# Swapping side chains on a minibinder for a YVTN beta-propeller

The target was the 40-residue YVTN family beta-propeller repeat-containing protein from Rhodanobacteraceae.

Target sequence: MTFASTGLRRLFALALACTAFPALARNDNVYVASQSSDTVSVIDAASHTVTATIPVGKAPISLAVSPDGSTVYVANANSDSVSVINAATNTVTATIPVGNTPNALAVSPNGAELYVANANESSVSIVDTTTHTTTATVAVGSLPLTIGANASGTRVYTGNVGDLTVSVIDTATHTVTENMPVTASPDSLVVGPLGARVYVASYNENVVSVIDTFKNTVTGVLKAGKGPDAVATSPIGIPLYVANADDNTVSVINPFTKTVTSTIPVGTSPAAIAFNRRTGRIYTSDFGSDTVTVIDARTNKVIATVGTAHHPSFVAVQP

Starting binder: MEEELKEFIRLVKEFPDSDPPVDPDDFTSADDLKRFLAENKEFYNDRKLLHKFIRVLKEFRREE

Predicted starting complex, target first:
């Protein structure tokens, strides 16, 4: 009689082993560059806790996560390099030399290319993500502080604060096809999910400009709070989320009605903002308070405040 | 000298562990400002200083 129960226990043990797959869901990590600590913090999105702190190069100021969530690229402004982080191990596996003072970067939608804005060189390094080598260096407008790729992977946009332009790079040819003059300083930009609009936050002007990508002109201006230093879209392009560094708030903006629908208190001097489409959460890197603020996009309520390392300059989500 | 330039110079002089020679008369064009930032890239790390720099740069371009 006991041997029959032993067979059943072995069957349950096999079934349990078959159902205990490690990491069946992708990690829901949030990555935070802490500029004055030379580290990247890894935040678990489910628990709202820092689970790792990764040393990188000097003055990490921007980061992006590859589309498959496997790789984190970190722009080290004072080391003229990009750190490559393996997201599974939380270790730096490569350091890519780029141009002078990389201030922003973006990953192509297919993960094949990395675009690095070299602010003091007025250029974009185009990096092959398989070989970790720069395959082209593209001259853009003066002092590119922000960069973004469209979802189709055909265009890259830079905001050039030195000459008040937005450059458009054709990704097939690696050439600039437009240098759009703007009147409000292009400090931070995001490309809308359909690629039809680019939203440009202007810190000193307290606005977000709307660029029509078919006309390559500014066609709208949205009022924001004081010192808008970062902008993100929801997955459908409504609303926008604008981090107001001098108000310590996030503006929630309908970009079609041009109305601020909510204003959300966050930490001090929010420098970057990201939307996690998997969870419906918004993250701000609160540079002045050494925190990340977590907002529920459904309610526009702060649901967590996560302590970070010193001077969190940028936040990105694992797609 | 514009009030914005005076404030920028005040912020530069208050920057810790830095003592660049800073004279308001050294800034006569937008190119002078850009050269200054290129030679003192640690100022990219101070967002308040960087945004003041951008404001002063825009003032020079408006006058040019």
């Amino acid at each position: 009689m006991t041997f029959a129960s032993t067979g059943l226990r072995r069957l349950f043990a096999l079934a349990l082993a078959c159902t205990a797959f490690p990491a069946l869901a992708r990690n829901d990590n949030v990555y935070v560059a802490s500029q004055s600590s030379d580290t990247v913090s890894v935040i678990d999105a489910a628990s709202h806790t820092v689970t790792a702190t990764i040393p990188v190069g000097k003055a990490p100021i921007s980061l992006a996560v590859s589309p498959d969530g496997s790789t984190v690229y970190v722009a080290n402004a004072n080391s003229d390099s990009v750190s490559v982080i393996n997201a599974a191990t939380n270790t730096v596996t490569a350091t890519i030399p780029v141009g002078n003072t990389p201030n922003a970067l973006a990953v192509s939608p297919n993960g094949a290319e990395l675009y690095v804005a070299n602010a003091n060189e007025s250029s974009v390094s185009i990096v092959d993500t398989t070989t970790h080598t720069t395959t082209a260096t593209v001259a853009v407008g003066s002092l590119p502080l922000t960069i973004g790729a469209n979802a189709s992977g055909t265009r890259v946009y830079t905001g050039n604060v030195g000459d008040l332009t937005v450059s458009v790079i054709d990704t097939a040819t690696h050439t600039v096809t437009e240098n759009m003059p703007v009147t409000a300083s292009p400090d931070s930009l995001v490309v809308g999910p359909l690629g039809a609009r680019v939203y440009v936050a202007s810190y000193n002007e307290n606005v977000v400009s709307v660029i029509d990508t078919f006309k390559n002109t500014v066609t709208g201006v949205l009022k924001a709070g004081k010192g808008p230093d970062a902008v993100a879209t929801s997955p459908i392009g409504i609303p926008l989320y604008v981090a107001n560094a001098d108000d310590n708030t996030v503006s929630v903006i309908n970009p079609f009605t041009k109305t601020v629908t909510s204003t959300i208190p966050v930490g001090t001097s929010p420098a970057a903002i990201a939307f996690n489409r998997r969870t419906g959460r918004i993250y701000t890197s609160d540079f002045g308070s050494d925190t990340v603020t977590v907002i529920d996009a459904r309610t526009n309520k702060v649901i967590a405040t996560v302590g970070t390392a010193h001077h969190p300059s940028f936040v990105a989500v694992q797609p | 000298m514009e009030e914005e330039l005076k404030e920028f110079i005040r912020l530069v002089k208050e920057f810790p562990d830095s003592d660049p020679p800073v004279d308001p008369d050294d800034f006569t064009s937008a190119d002078d400002l850009k050269r200054f930032l290129a030679e003192n890239k640690e100022f990219y790390n101070d967002r308040k200083l960087l945004h003041k720099f951008i404001r002063v740069l825009k003032e020079f371009r408006r006058e040019e």

All structures and binding effects here were computed rather than measured, and may be mistaken.

## The surface around target Asn120, Leu143 and Gln35

Round 1, A38V+L50W, was predicted to weaken binding greatly. The binder's Ala38, in helix 2, had only grazed target Asn120, while its Leu50, in helix 4, had brushed target Leu145. The variant could not be placed reliably, so crowding by the larger side chains remained only a guess.

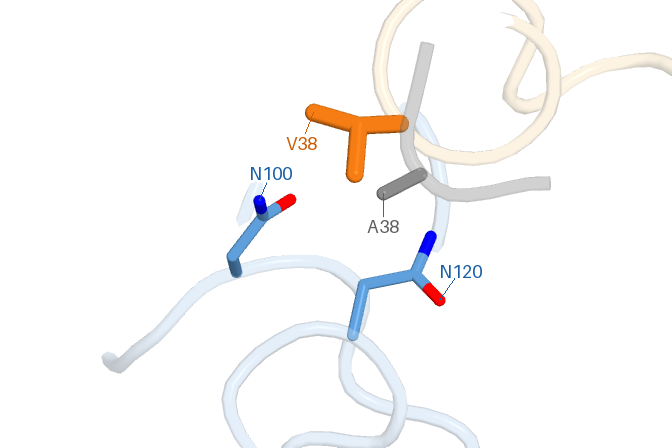
A38V near target Asn100 and Asn120, with the old side chain gray, the new one orange and target residues blue. In every panel, a dashed line is a polar contact in that particular model; the text follows the consensus of the predictions, so the two can differ.

Round 2 tried K41L+Y44W+L57F, and predicted binding weakened. In binder helix 3, Lys41 had formed a salt bridge with target Asp80 and a hydrogen bond to Asn100. Binder Tyr44 had nestled against target Thr101, Ala119 and Leu145 while hydrogen-bonding to Asn120, and helix 4's Leu57 had covered target Gly162. No dependable pose emerged, but leucine's inability to replace lysine's polar bonds was one plausible cost.

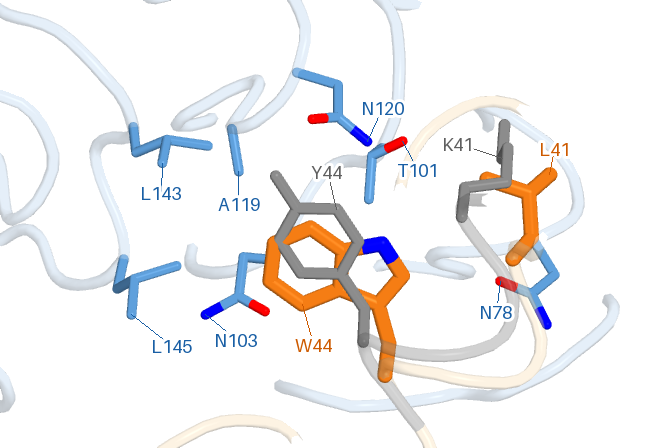
Y44W and K41L among target residues including Thr101, Ala119, Asn120 and Leu145.

With K34T+N45Y, round 3 left predicted binding about the same. In binder helix 2, Thr34 only skimmed target Leu143, where lysine had rested. In helix 3, Tyr45 kept a backbone hydrogen bond to target Gln35, and added packing on Gln35, Ala59 and Asn78, plus a hydrogen bond to Asn78. Gains and losses may have cancelled, and the starting design remained the reference.

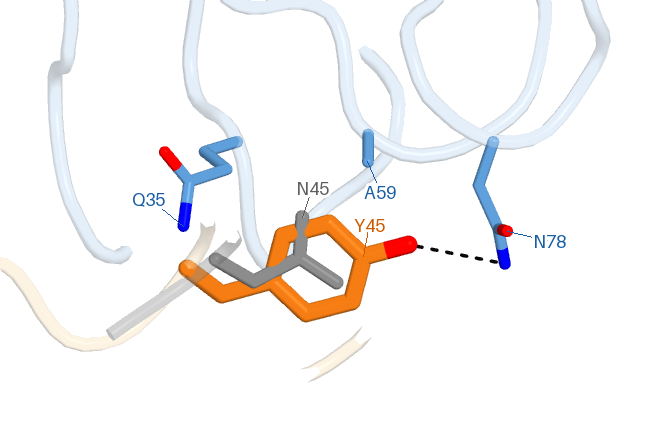
N45Y beside target Gln35, Ala59 and Asn78.

Round 4 brought K34I+N45G, which was predicted to strengthen binding and became the reference. Binder Ile34 lightly touched target Ser142 and Leu143. Binder Gly45 retained the bond to target Gln35, which needed no side chain. These modest contacts did not explain the gain, and neither swap could take sole credit.

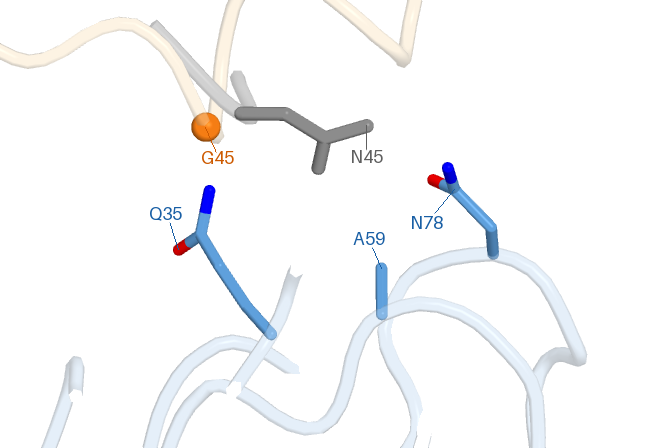
N45G beside target Gln35, Ala59 and Asn78.

Predicted binding hardly moved with Y44F+G45M+H51R in round 5, so the reference stood. Lacking a hydroxyl, binder Phe44 lost the hydrogen bond to target Asn120, while binder Met45 reached target Ala59, Ala77 and Asn78. In helix 4, Arg51 replaced histidine's hydrogen bond to target Asp229 with a salt bridge, but lost packing against Asp187. These exchanges may have balanced out.

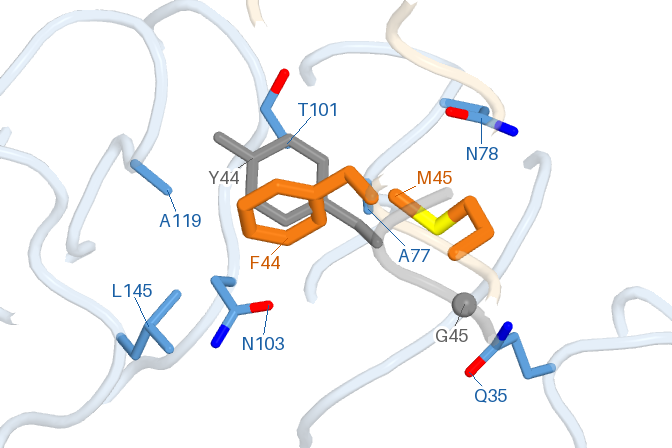
Y44F and G45M with target residues including Gln35, Asn78, Thr101 and Leu145.

In round 6, I34T+E42P weakened modelled binding and was dropped. Binder position 34 still brushed target Ser142 and Leu143, and position 42 still grazed target Asn78, so the contacts offered no explanation. Proline may have disturbed helix 3, or threonine may have suited a neighbouring leucine less well.

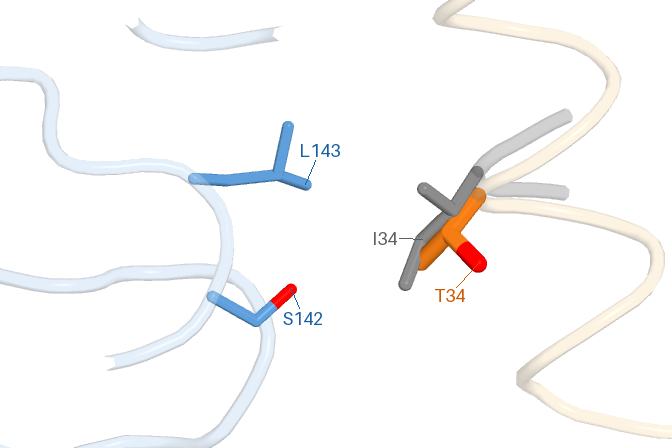
I34T next to target Ser142 and Leu143.

## Along helix 4: target Val161, Asn204 and Asp229

A large predicted weakening followed L37Q+F53K+I54M in round 7. The binder's Phe53 and Ile54 had lain against target Leu143 and Val161 respectively, while Leu37, in helix 2, had just reached target Asn120. The new pose was uncertain. Putting polar and charged groups in hydrophobic positions may have harmed the interface or the binder's own fold.

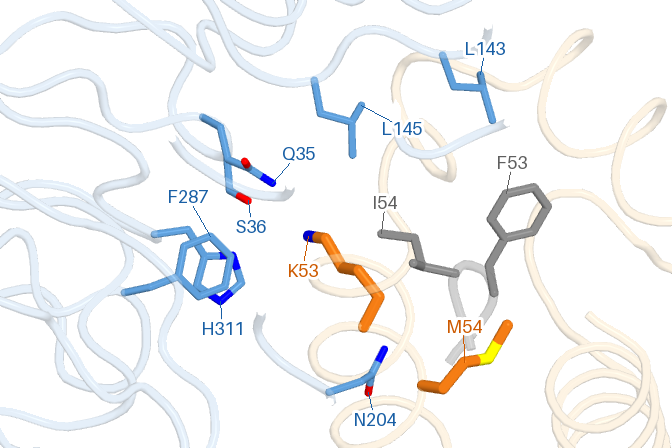
I54M and F53K laid onto the earlier design's pose, with target residues including Leu143, Leu145 and Asn204.

Round 8's G45H+L57Q was predicted to weaken binding. Yet binder His45 gained a hydrogen bond to target Asn78, and binder Gln57 gained one to the backbone of target Val161 while staying against Gly162. Elsewhere, binder His51 lost its packing against target Asp187. Polar groups pay to shed water, and the new bonds may not have covered that cost.

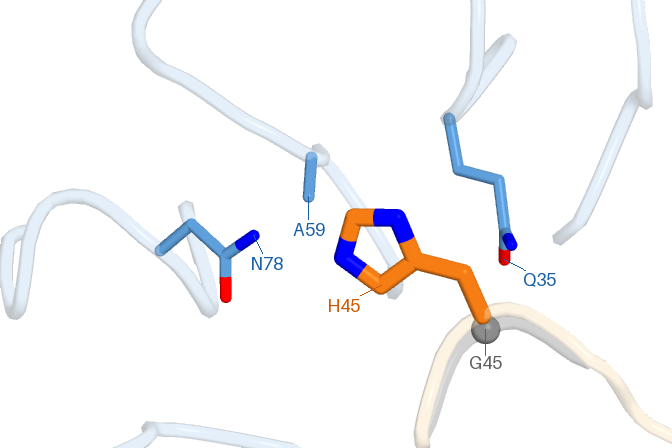
G45H beside target Gln35, Ala59 and Asn78.

In round 9, R47S+R55L sharply weakened computed binding. Binder Arg47 had paired its charge with target Asp229 and leaned on Ala271 and Phe287, while binder Arg55 had hydrogen-bonded to target Asn204. No trustworthy pose resulted, but serine lacked arginine's reach and charge, and leucine's side chain could not hydrogen-bond, so either loss could have mattered.

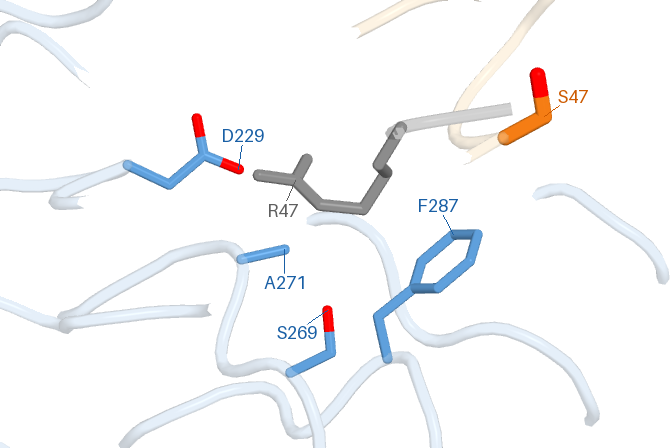
R47S laid onto the earlier design's pose, near target Asp229, Ser269, Ala271 and Phe287.

Round 10, L50I+R55K, was predicted to strengthen binding, and both swaps entered the reference. Binder Ile50 gave up leucine's faint contact with target Leu145, and binder Lys55 stayed against target Asn204 without arginine's hydrogen bond. Meanwhile, the backbone of binder Ala38 gained a hydrogen bond to target Asn120. A small shift in seating may have helped, since the swapped residues' own contacts did not explain the gain.

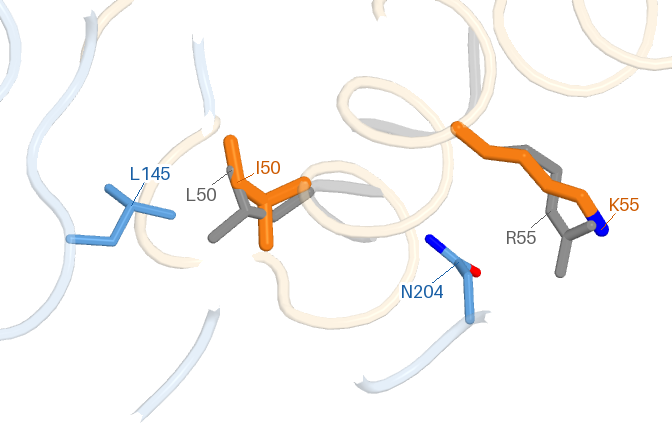
R55K and L50I with target Leu145 and Asn204.

## Target Leu143, Gly162 and Asp80, and the binder's body

Round 11 introduced I34F+G45Q, and predicted binding weakened. Binder Phe34 pressed on target Ser142, Leu143 and Gly162, engaging more surface than isoleucine had. Binder Gln45 kept the backbone bond to target Gln35 and added contact with Ala59. The extra packing left the loss unexplained, and both swaps were discarded.

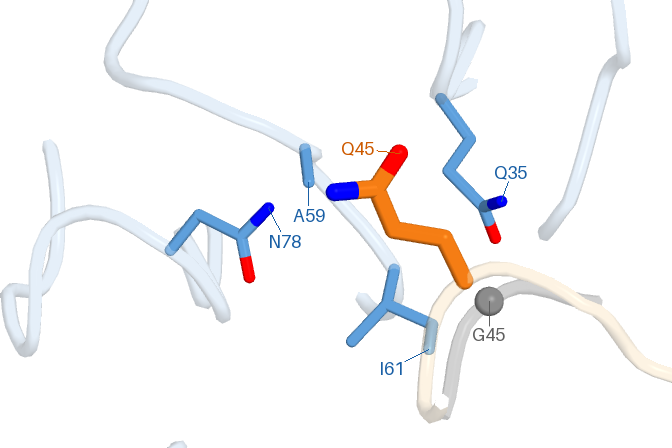
G45Q near target Gln35, Ala59, Ile61 and Asn78.

K41R+H51L+I54M, in round 12, was predicted to weaken binding severely. It altered the binder's partners for target Asp80 and Val161. It also removed binder His51, which had hydrogen-bonded to target Asp229 and sat against Asp187 and Tyr203. Leucine probably suited those acidic neighbours poorly, but with three swaps and no reliable pose, the cause stayed open.

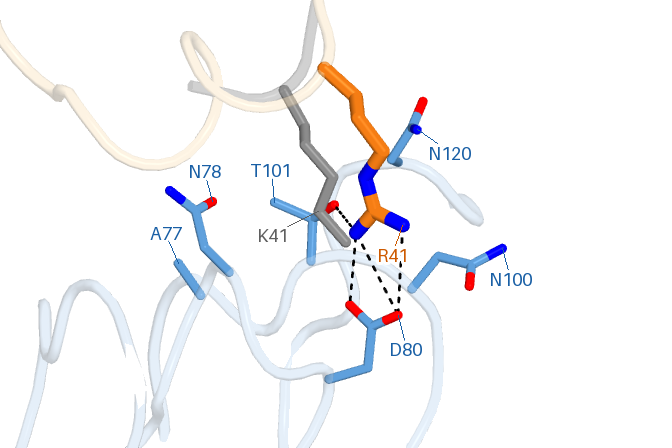
K41R among target residues including Asp80, Asn100 and Thr101.

Round 13 combined L37M+Y44M+R61L, which strengthened predicted binding and became the reference. In helix 4, Leu61 traded arginine's hydrogen bond with the backbone of target Gly162 for packing on Asp163 and Leu164. Binder Met37 lost its hold on target Leu143, and binder Met44 made only glancing contacts, without tyrosine's hydrogen bond. However, the binder's Ile34 and Ala38 settled against target Leu143 and Asn120 respectively. This redistributed packing may have outweighed the lost bonds.

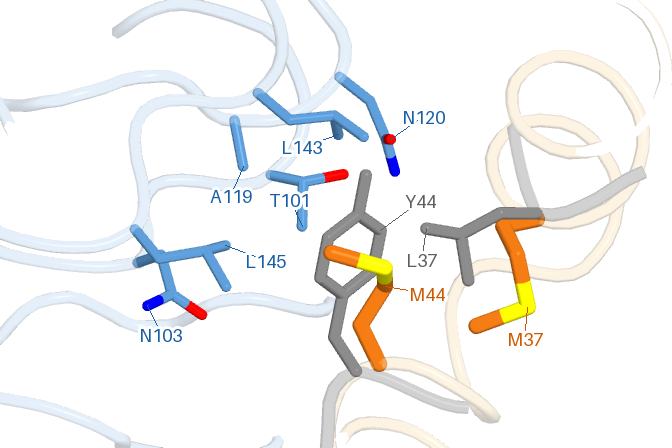
Y44M and L37M with target residues including Ala119, Asn120, Leu143 and Leu145.

In round 14, F43L+I50L+L57V was predicted to strengthen binding, and all three swaps were kept. The binder's restored Leu50 rested on target Leu145, which isoleucine had only grazed. Its smaller Val57 still covered target Gly162, now joined there by binder Ile34. Position 43, in helix 3, had no lasting target contact before or after. A closer hydrophobic fit was a plausible reason.

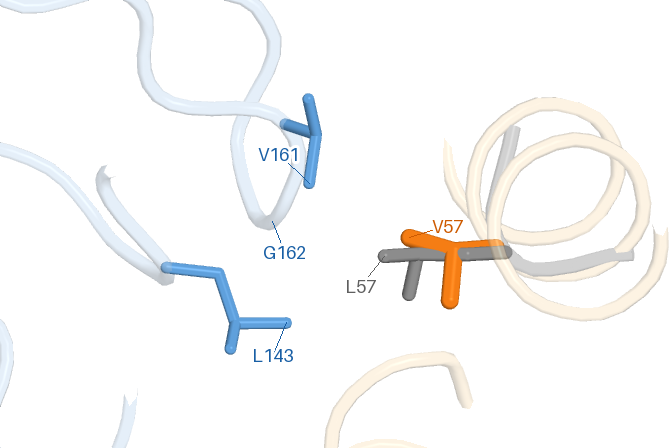
L57V beside target Leu143, Val161 and Gly162.

Round 15, L5I+D25E, left predicted binding essentially unchanged and was not adopted. Neither binder position, 5 in helix 1 or 25 in a loop, steadily touched the target before or after these conservative swaps.

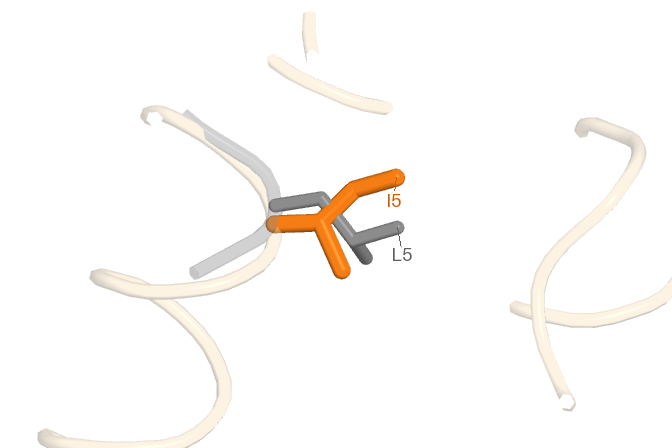
L5I, with no target residue close enough to be drawn.

## What the interface asked of a binder

The best design was the round 14 reference, predicted to bind far more strongly than the start. It carried K34I+L37M+F43L+Y44M+N45G+R55K+L57V+R61L, and its interface was modelled with confidence.

Final binder: MEEELKEFIRLVKEFPDSDPPVDPDDFTSADDLIRFMAENKELMGDRKLLHKFIKVVKEFLREE

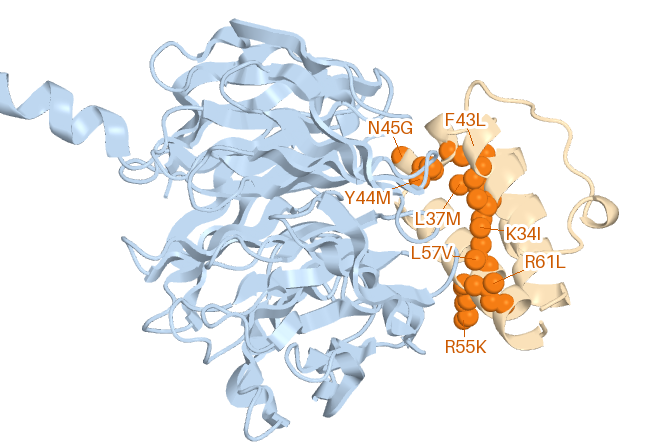
The whole final complex, with the target pale blue, the binder pale orange and side chains that differ from the start as orange spheres.

The predictions favored positive or hydrogen-bonding side chains opposite the target's acids: binder Lys41 at Asp80, Arg47 and His51 at Asp229, and the never-varied Lys58 at Glu205. Lysine served at binder position 55 beside target Asn204, and glycine sufficed at 45, whose backbone bonded to target Gln35.

They also favored hydrophobic packing from the binder: Ile34 and Phe53 on target Leu143, Leu50 on Leu145, Ile54 on Val161, Val57 on Gly162 and Leu61 on Leu164, with a small Ala38 against Asn120.

They disfavored combinations that stripped away the polar anchors, added bulk at binder positions 38 and 50, put polar groups at 53 or 57, or placed proline in helix 3. Extra contacts alone did not ensure stronger predicted binding. Because every round changed several residues, these preferences rested on combinations rather than isolated swaps.